Single-residue changes in a nanobody designed against an Actinomycetes SH3 domain-containing protein

The target was an SH3 domain-containing protein from Actinomycetes.

Target sequence: MRALAAKLTLATVSVALLGGPAHAQVGRDAAGVPGRFVADTEIVAAPGGAVVGMGRNGQRVTINCQAADRNWWHLNAPEAAGWVWQPGQVLREYGTPEPRIC

Starting nanobody, numbered sequentially along the chain: QWQLVESGGGLVQAGGSLRLSCTASGFTISTYTMGWYRQTAGNEREWVAFINSGGYTDYADSVKGRFTISRDNAKNTVYLQMNSLKPEDTAVYYCAALVYRGGTPHEYWGQGTPVTVSS

This is the structural model for those sequences.
Amino acid sequence: MRALAAKLTLATVSVALLGGPAHAQVGRDAAGVPGRFVADTEIVAAPGGAVVGMGRNGQRVTINCQAADRNWWHLNAPEAAGWVWQPGQVLREYGTPEPRIC
Amino acid sequence: QWQLVESGGGLVQAGGSLRLSCTASGFTISTYTMGWYRQTAGNEREWVAFINSGGYTDYADSVKGRFTISRDNAKNTVYLQMNSLKPEDTAVYYCAALVYRGGTPHEYWGQGTPVTVSS
Repeated sequence: MRALAAKLTLATVSVALLGGPAHAQVGRDAAGVPGRFVADTEIVAAPGGAVVGMGRNGQRVTINCQAADRNWWHLNAPEAAGWVWQPGQVLREYGTPEPRIC
Repeated sequence: QWQLVESGGGLVQAGGSLRLSCTASGFTISTYTMGWYRQTAGNEREWVAFINSGGYTDYADSVKGRFTISRDNAKNTVYLQMNSLKPEDTAVYYCAALVYRGGTPHEYWGQGTPVTVSS
């Protein structure tokens, strides 16, 4: 059974890869800006496009980037990844930088 | 009908302060996200700050720590307090009322108030 432990060990090392991309997520390469919904919010495939999911007030997200107008943010949320109209609906974690332009 | 009217712009020396006001008529701001944008000649409007109906605020990084957005729902007015002004803050400042409804963003804009920060 602990053959799984050996696989787990390898997977753990891979997951714990640190220089470790997981620890550079905020403000690094594709690392996003942490945030949360502050309203129930539609998640759409593209600005003006079809709804692909819903964000619920209080749910945490990772904001990947923003459109040039800075009103549309692309994010990963529990239900879906997609675009949201951010003003009044999503709040980035205090002290974090603006999301990069996509 | 629906109007947003900005005031308080003008000429100020670098390091100075200004307070912009934006008063709505024809609707009440209490349930809207209110925002400030600014535009320099030859450039697109850029977001400066917003405040939602619940009082949450956010700012563009270029103004964070210097500008403060606030609202007074009883006066149907939103404010932008601008401190430690720099020449690069020179722009026409626009007030906006923002709501996402029916799958579409709705944006209502004021006429703008010019701000000039001299060095």

Nothing was measured at the bench, and all structures and effects on binding are computed predictions.

(1) Methionine in place of Tyr100, in the nanobody's CDR3, was predicted to destabilize the complex relative to the starting design. The tyrosine had formed a hydrogen bond with target Glu42 and lain against that residue, Trp72 and Trp85. The mutant could not be placed reliably on the target, so its contacts were unknown. Methionine is hydrophobic, but it has neither a hydroxyl group nor a flat ring, and was probably a poorer partner for the target's tryptophans. Tyr100 was retained.

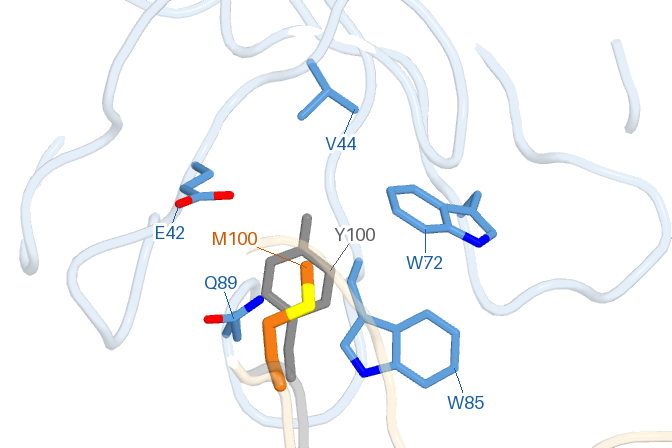
Methionine (new side chain, orange) in place of Tyr100 (old side chain, gray), overlaid on the earlier pose, with target Glu42, Val44, Trp72, Trp85 and Gln89 in blue. The close-ups each come from a single predicted structure, whose polar contacts are dashed; the description keeps to bonds found in a majority of the models.

(2) With lysine in place of Glu107, also in CDR3, the prediction was a strongly destabilized complex. The glutamate had rested against target Trp85, and no dependable binding arrangement emerged for the mutant. Glu107 had formed no salt bridge with the target, so its contacts did not readily explain the size of the loss. Reversing the charge may have disturbed the loop or its electrostatic surroundings. The starting design remained the best design so far.

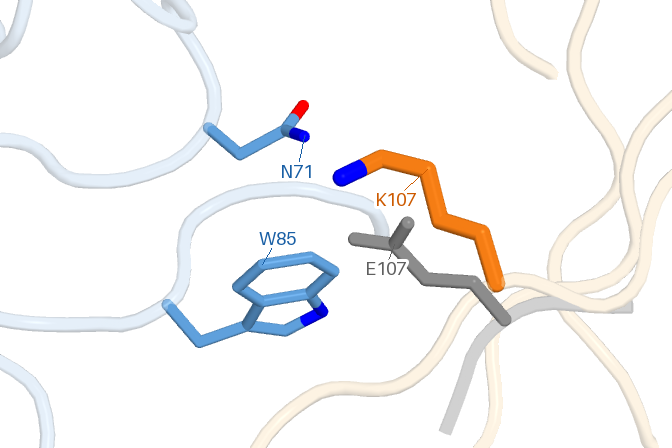
Lysine in place of Glu107, overlaid on the earlier pose beside target Asn71 and Trp85.

(3) Aspartate in place of His106, in CDR3, was predicted to stabilize the complex. Neither residue made a persistent contact with the target, but the nanobody settled into a different position. Its Tyr100 gave up both its hydrogen bond and its packing with target Glu42 and gained a hydrogen bond to the backbone of target Pro87. Nanobody Thr104 came against target Trp72, while nanobody Thr33 lost contact with Pro87. The benefit therefore appeared indirect, perhaps arising from how CDR3 presented its other side chains. This mutant became the best design so far, and Asp106 was carried forward.

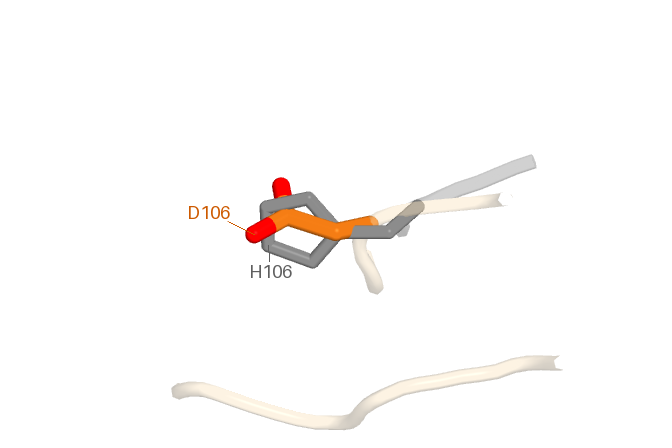
Aspartate in place of His106, with no target residue near enough to be drawn.

(4) Glutamine in place of Asn52, in CDR2, greatly destabilized the modelled complex. The asparagine had sat against target Gly88 and formed a hydrogen bond with its backbone, whereas the mutant's position on the target was uncertain. Glutamine offers the same amide on a side chain one methylene longer. A backbone partner has little freedom to move aside, so the extra length probably spoiled a closely spaced interaction. The change was dropped.

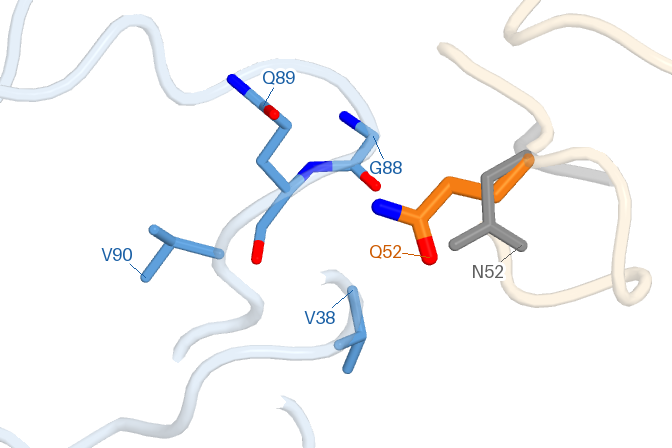
Glutamine in place of Asn52, superimposed on the earlier pose with target Val38, Gly88, Gln89 and Val90.

(5) Histidine in place of Tyr56, in CDR2, left the predicted stability of the complex about the same. Like the tyrosine, the histidine lay against target Val38 and Leu91. A smaller, more polar ring seemed sufficient to cover these aliphatic side chains, which suggested that the tyrosine hydroxyl contributed little. The change offered no advantage over the best design so far, and Tyr56 stayed.

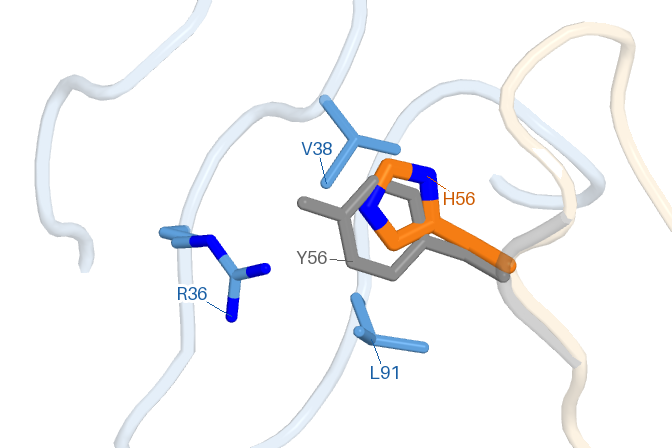
Histidine in place of Tyr56, with the earlier nanobody overlaid on the new pose near target Arg36, Val38 and Leu91.

(6) The mutant with leucine in place of Phe50, in CDR2, was predicted to form a far less stable complex. The phenylalanine had been in contact with target Pro87, and no trustworthy placement was obtained once it was replaced. An aromatic face pairs well with a proline ring, providing a broad surface for its weakly polarized C–H groups. Branched leucine preserves hydrophobicity but lacks that face, a likely reason for the loss. Phe50 was kept.

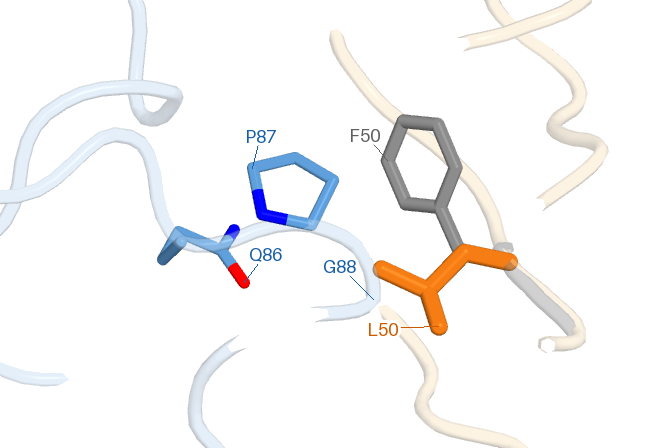
Leucine in place of Phe50, overlaid on the earlier pose with target Gln86, Pro87 and Gly88.

(7) Valine in place of Ile29, in CDR1, stabilized the complex in the prediction. Position 29 had no lasting contact with the target before or after the change, but nanobody Phe50 now reached target Gly88 as well as Pro87. Shortening the side chain by one carbon may have adjusted the nanobody's internal packing, although the contacts did not establish a mechanism. The mutant, carrying Val29 and Asp106, became the best design so far.

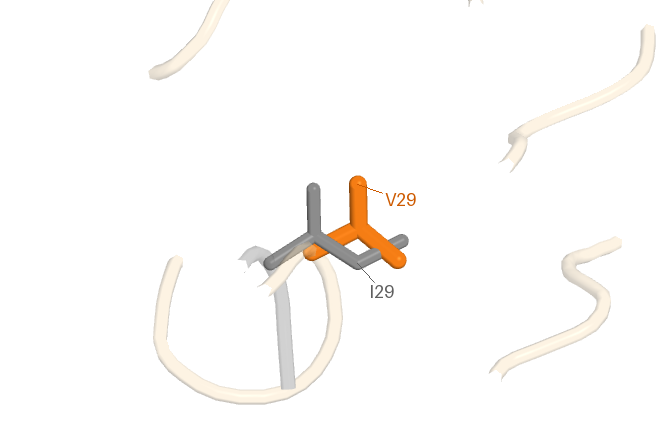
Valine in place of Ile29, with the earlier nanobody overlaid on the new pose and no target residue close enough to show.

(8) Tryptophan in place of Tyr59, in CDR2, was predicted neither to stabilize nor to destabilize the complex appreciably. Both residues formed a hydrogen bond to target Arg92 through their own backbone, which plausibly explained why a larger side chain mattered little. Elsewhere, nanobody Phe50 lost its contact with target Gly88, and nanobody Lys64 was no longer near the like charge of Arg92. Those effects may have been small or may have offset each other. The change was not carried forward.

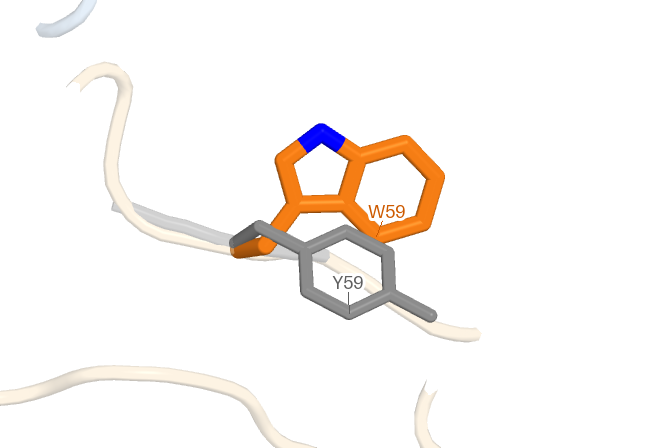
Tryptophan in place of Tyr59, with no target residue within drawing distance.

(9) Glycine in place of Pro105, in CDR3, made little difference to the computed stability of the complex. The proline had leaned on target Trp85, while the glycine only grazed Trp72 and Trp85. The nanobody also shifted, and target Arg92 lost its salt bridges to nanobody Asp58 and Asp61 and its hydrogen bond to the backbone of nanobody Tyr59. The contacts did not explain why these losses cost so little, but the proline ring appeared dispensable. The best design so far was unchanged.

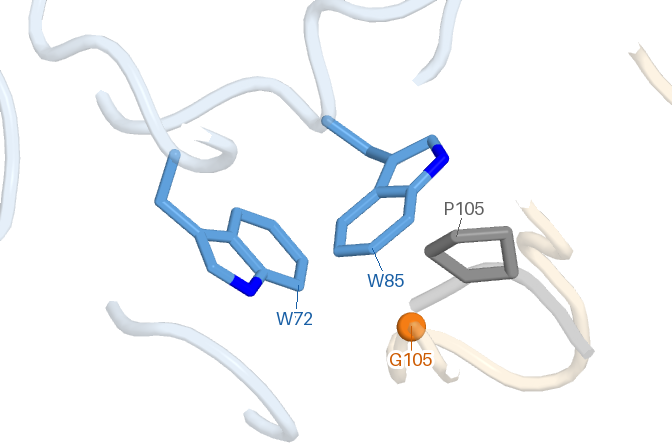
Glycine in place of Pro105, beside target Trp72 and Trp85.

(10) Leucine in place of Phe50, this time in the design containing Val29, was again predicted to destabilize the complex severely. The phenylalanine had covered target Pro87 and Gly88, but the leucine reached only Pro87, and the nanobody moved. Its Tyr100 lost the hydrogen bond to the Pro87 backbone and the contact with target Gln89, bonding instead to target Glu42. Nanobody Asp61 left target Pro97, and nanobody Pro105 met target Trp72. The same outcome in both backgrounds supported a preference for an aromatic ring at this CDR2 position, and Phe50 remained.

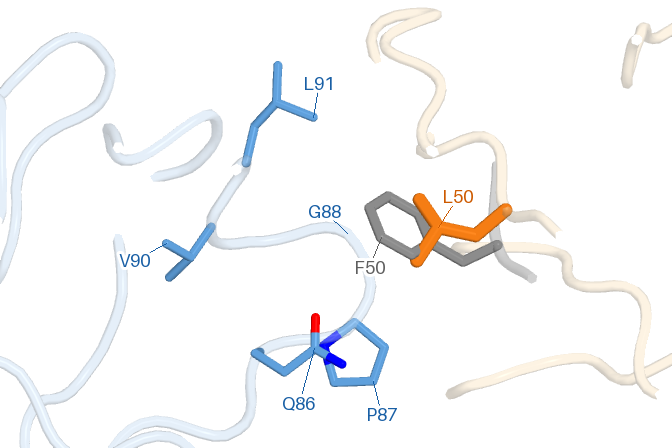
Leucine in place of Phe50, with target Gln86, Pro87, Gly88, Val90 and Leu91.

(11) A less stable complex was predicted for leucine in place of Thr104, in CDR3. In the best design so far the threonine touched target Trp85, and the leucine touched both Trp72 and Trp85. The added hydrophobic contact thus brought no net benefit, and the contacts alone did not account for the result. The small, polar, β-branched threonine may have better suited the conformation or solvent exposure of the loop, and it was retained.

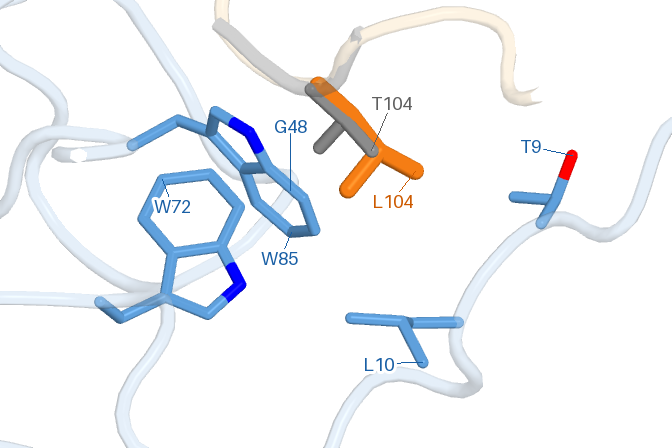
Leucine in place of Thr104, with target Thr9, Leu10, Gly48, Trp72 and Trp85.

(12) Phenylalanine in place of Pro105, in CDR3, was predicted to destabilize the complex strongly. The new ring still met target Trp85, as the proline had, but the nanobody was displaced. Its Tyr100 lost both the hydrogen bond to the backbone of target Pro87 and the contact with target Gln89. Because glycine had been tolerated at position 105, excess bulk was a more likely cause than the loss of proline's rigidity. The mutant was set aside.

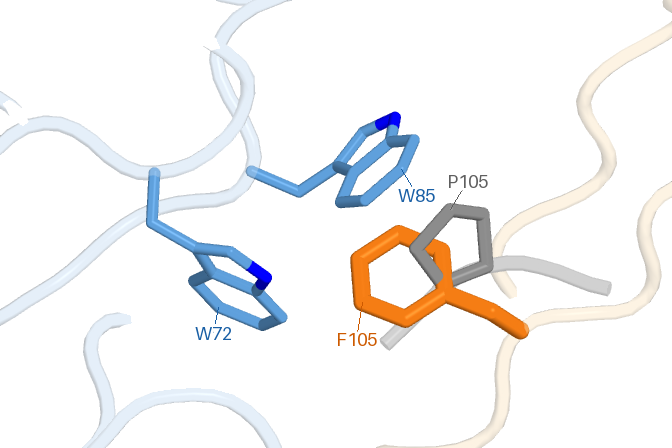
Phenylalanine in place of Pro105, next to target Trp72 and Trp85.

(13) Phenylalanine in place of Leu98, in CDR3, was predicted to stabilize the complex strongly. The leucine had contacted only target Pro87, whereas the phenylalanine kept that contact and extended to target Trp85. Its ring probably bridged the proline and the indole, filling space that the leucine had left open without disturbing the neighbouring interactions. This mutant, with Val29, Phe98 and Asp106, became the best design so far.

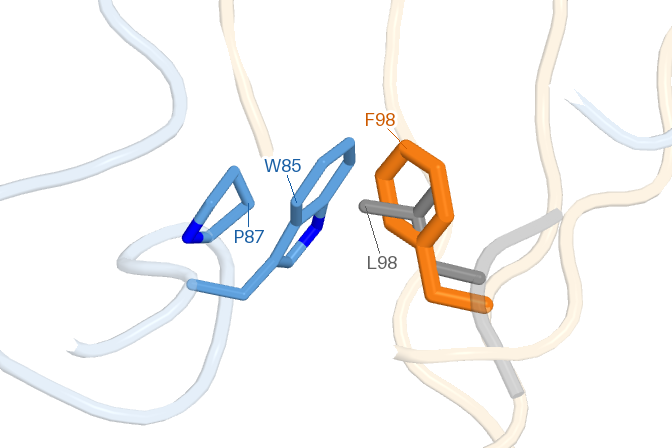
Phenylalanine in place of Leu98, with target Trp85 and Pro87.

(14) With phenylalanine in place of Thr33, in CDR1, the modelled complex was greatly destabilized. The threonine had fitted against target Pro87 and Gly88, and the mutant had no well-defined position on the target. Nanobody Phe50, Asn52 and Phe98 already surrounded this short stretch of the target, so there was probably no room for another large ring. Thr33 was kept.

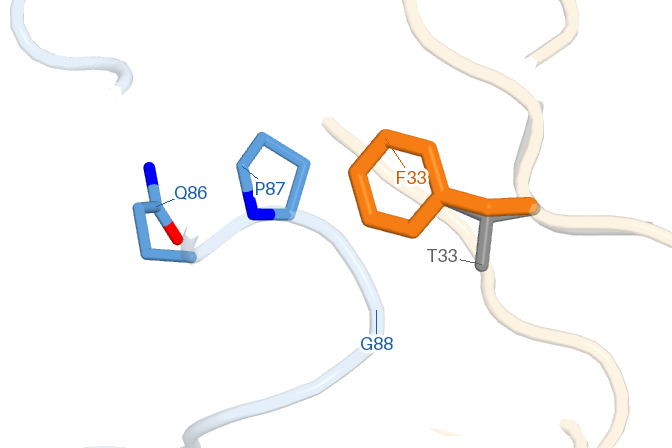
Phenylalanine in place of Thr33, superimposed on the earlier pose with target Gln86, Pro87 and Gly88.

(15) Asparagine in place of Asp58, in CDR2, caused a large predicted destabilization. The aspartate had lain against target Leu91 and Arg92 and formed a salt bridge with the arginine, while the mutant's contacts could not be assigned with confidence. Asparagine is nearly the same size but neutral, which pointed to the negative charge as the important feature. Mutant 9 had kept the aspartate and lost the salt bridge at little cost, however, so that bridge may not have been the whole explanation. Asp58 stayed.

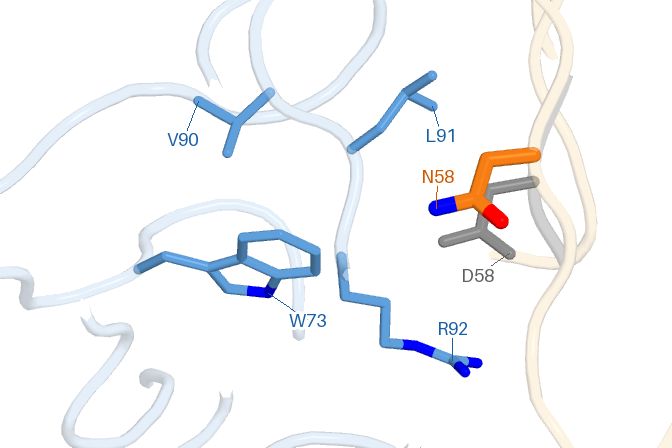
Asparagine in place of Asp58, with target Trp73, Val90, Leu91 and Arg92.

(16) Tryptophan in place of Phe98, in CDR3, was predicted to make the complex far less stable. The indole contacted target Trp85 and Pro87 just as the phenyl ring had, but its neighbours were affected. Nanobody Thr33 lost contact with Pro87, and nanobody Tyr100 exchanged its hydrogen bond to the Pro87 backbone for one to the backbone of target Glu42. Taken with the leucine result, this suggested a size optimum at position 98, with leucine too small to reach Trp85 and tryptophan large enough to crowd the site. Phe98 was retained.

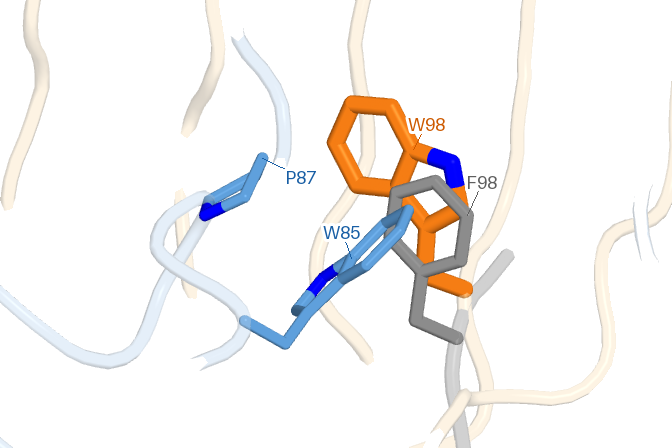
Tryptophan in place of Phe98, beside target Trp85 and Pro87.

(17) Alanine in place of Gly102, in CDR3, destabilized the predicted complex. The glycine had made only glancing contact with target Glu42, whereas the alanine's backbone formed a hydrogen bond to it. The contacts therefore did not explain the loss. Glycine can adopt backbone angles that are unfavorable for other residues, and the added methyl group may have strained the loop by more than the new bond repaid. The change was not kept.

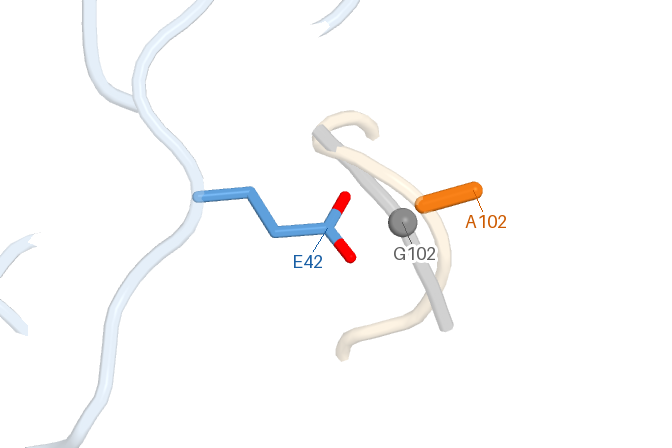
Alanine in place of Gly102, near target Glu42.

The best design overall was mutant 13, which combined valine in place of Ile29, phenylalanine in place of Leu98 and aspartate in place of His106. Its complex was predicted to be far more stable than that of the starting design, and its interface was modelled with confidence.

Final nanobody sequence: QWQLVESGGGLVQAGGSLRLSCTASGFTVSTYTMGWYRQTAGNEREWVAFINSGGYTDYADSVKGRFTISRDNAKNTVYLQMNSLKPEDTAVYYCAAFVYRGGTPDEYWGQGTPVTVSS

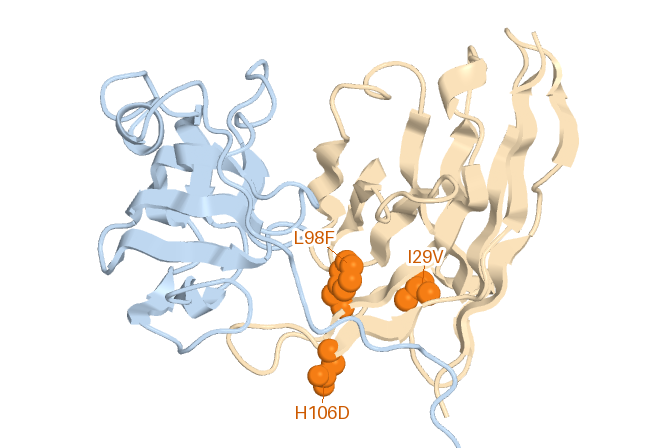
The whole final complex, with the target in pale blue, the nanobody in pale orange and its Val29, Phe98 and Asp106 side chains as orange spheres.

The predictions favored a binder that fitted closely around target Trp85, Pro87 and Gly88 with aromatic rings of suitable size. On the nanobody, these were Phe50 against Pro87 and Gly88, Phe98 across Trp85 and Pro87, and Tyr100 against Trp85 and Gln89. Tyr100 also formed a hydrogen bond to the Pro87 backbone, which several strongly destabilized mutants lost, although no change isolated its contribution. Beside these rings, the short polar side chains of nanobody Thr33 and Asn52 were preferred. Acidic residues were favored at nanobody position 58, facing target Arg92, and at position 107, beside target Trp85. Framework Asp61 also paired with Arg92, and framework Tyr37 and Trp47 met target Asn71 and Arg70, respectively, but these positions were not varied. Away from direct contact, nanobody Val29 and Asp106 each improved predicted stability.

The predictions disfavored removing the aromatic ring at nanobody position 50 or 100, neutralizing Asp58 and reversing the charge of Glu107. They also disfavored the larger side chains tried at positions 33, 52, 102, 104 and 105, and tryptophan at 98, whereas histidine at 56, tryptophan at 59 and glycine at 105 were tolerated without benefit. An added contact was not enough by itself, and the largest predicted gain came from a ring that extended the packing while leaving the surrounding interactions intact.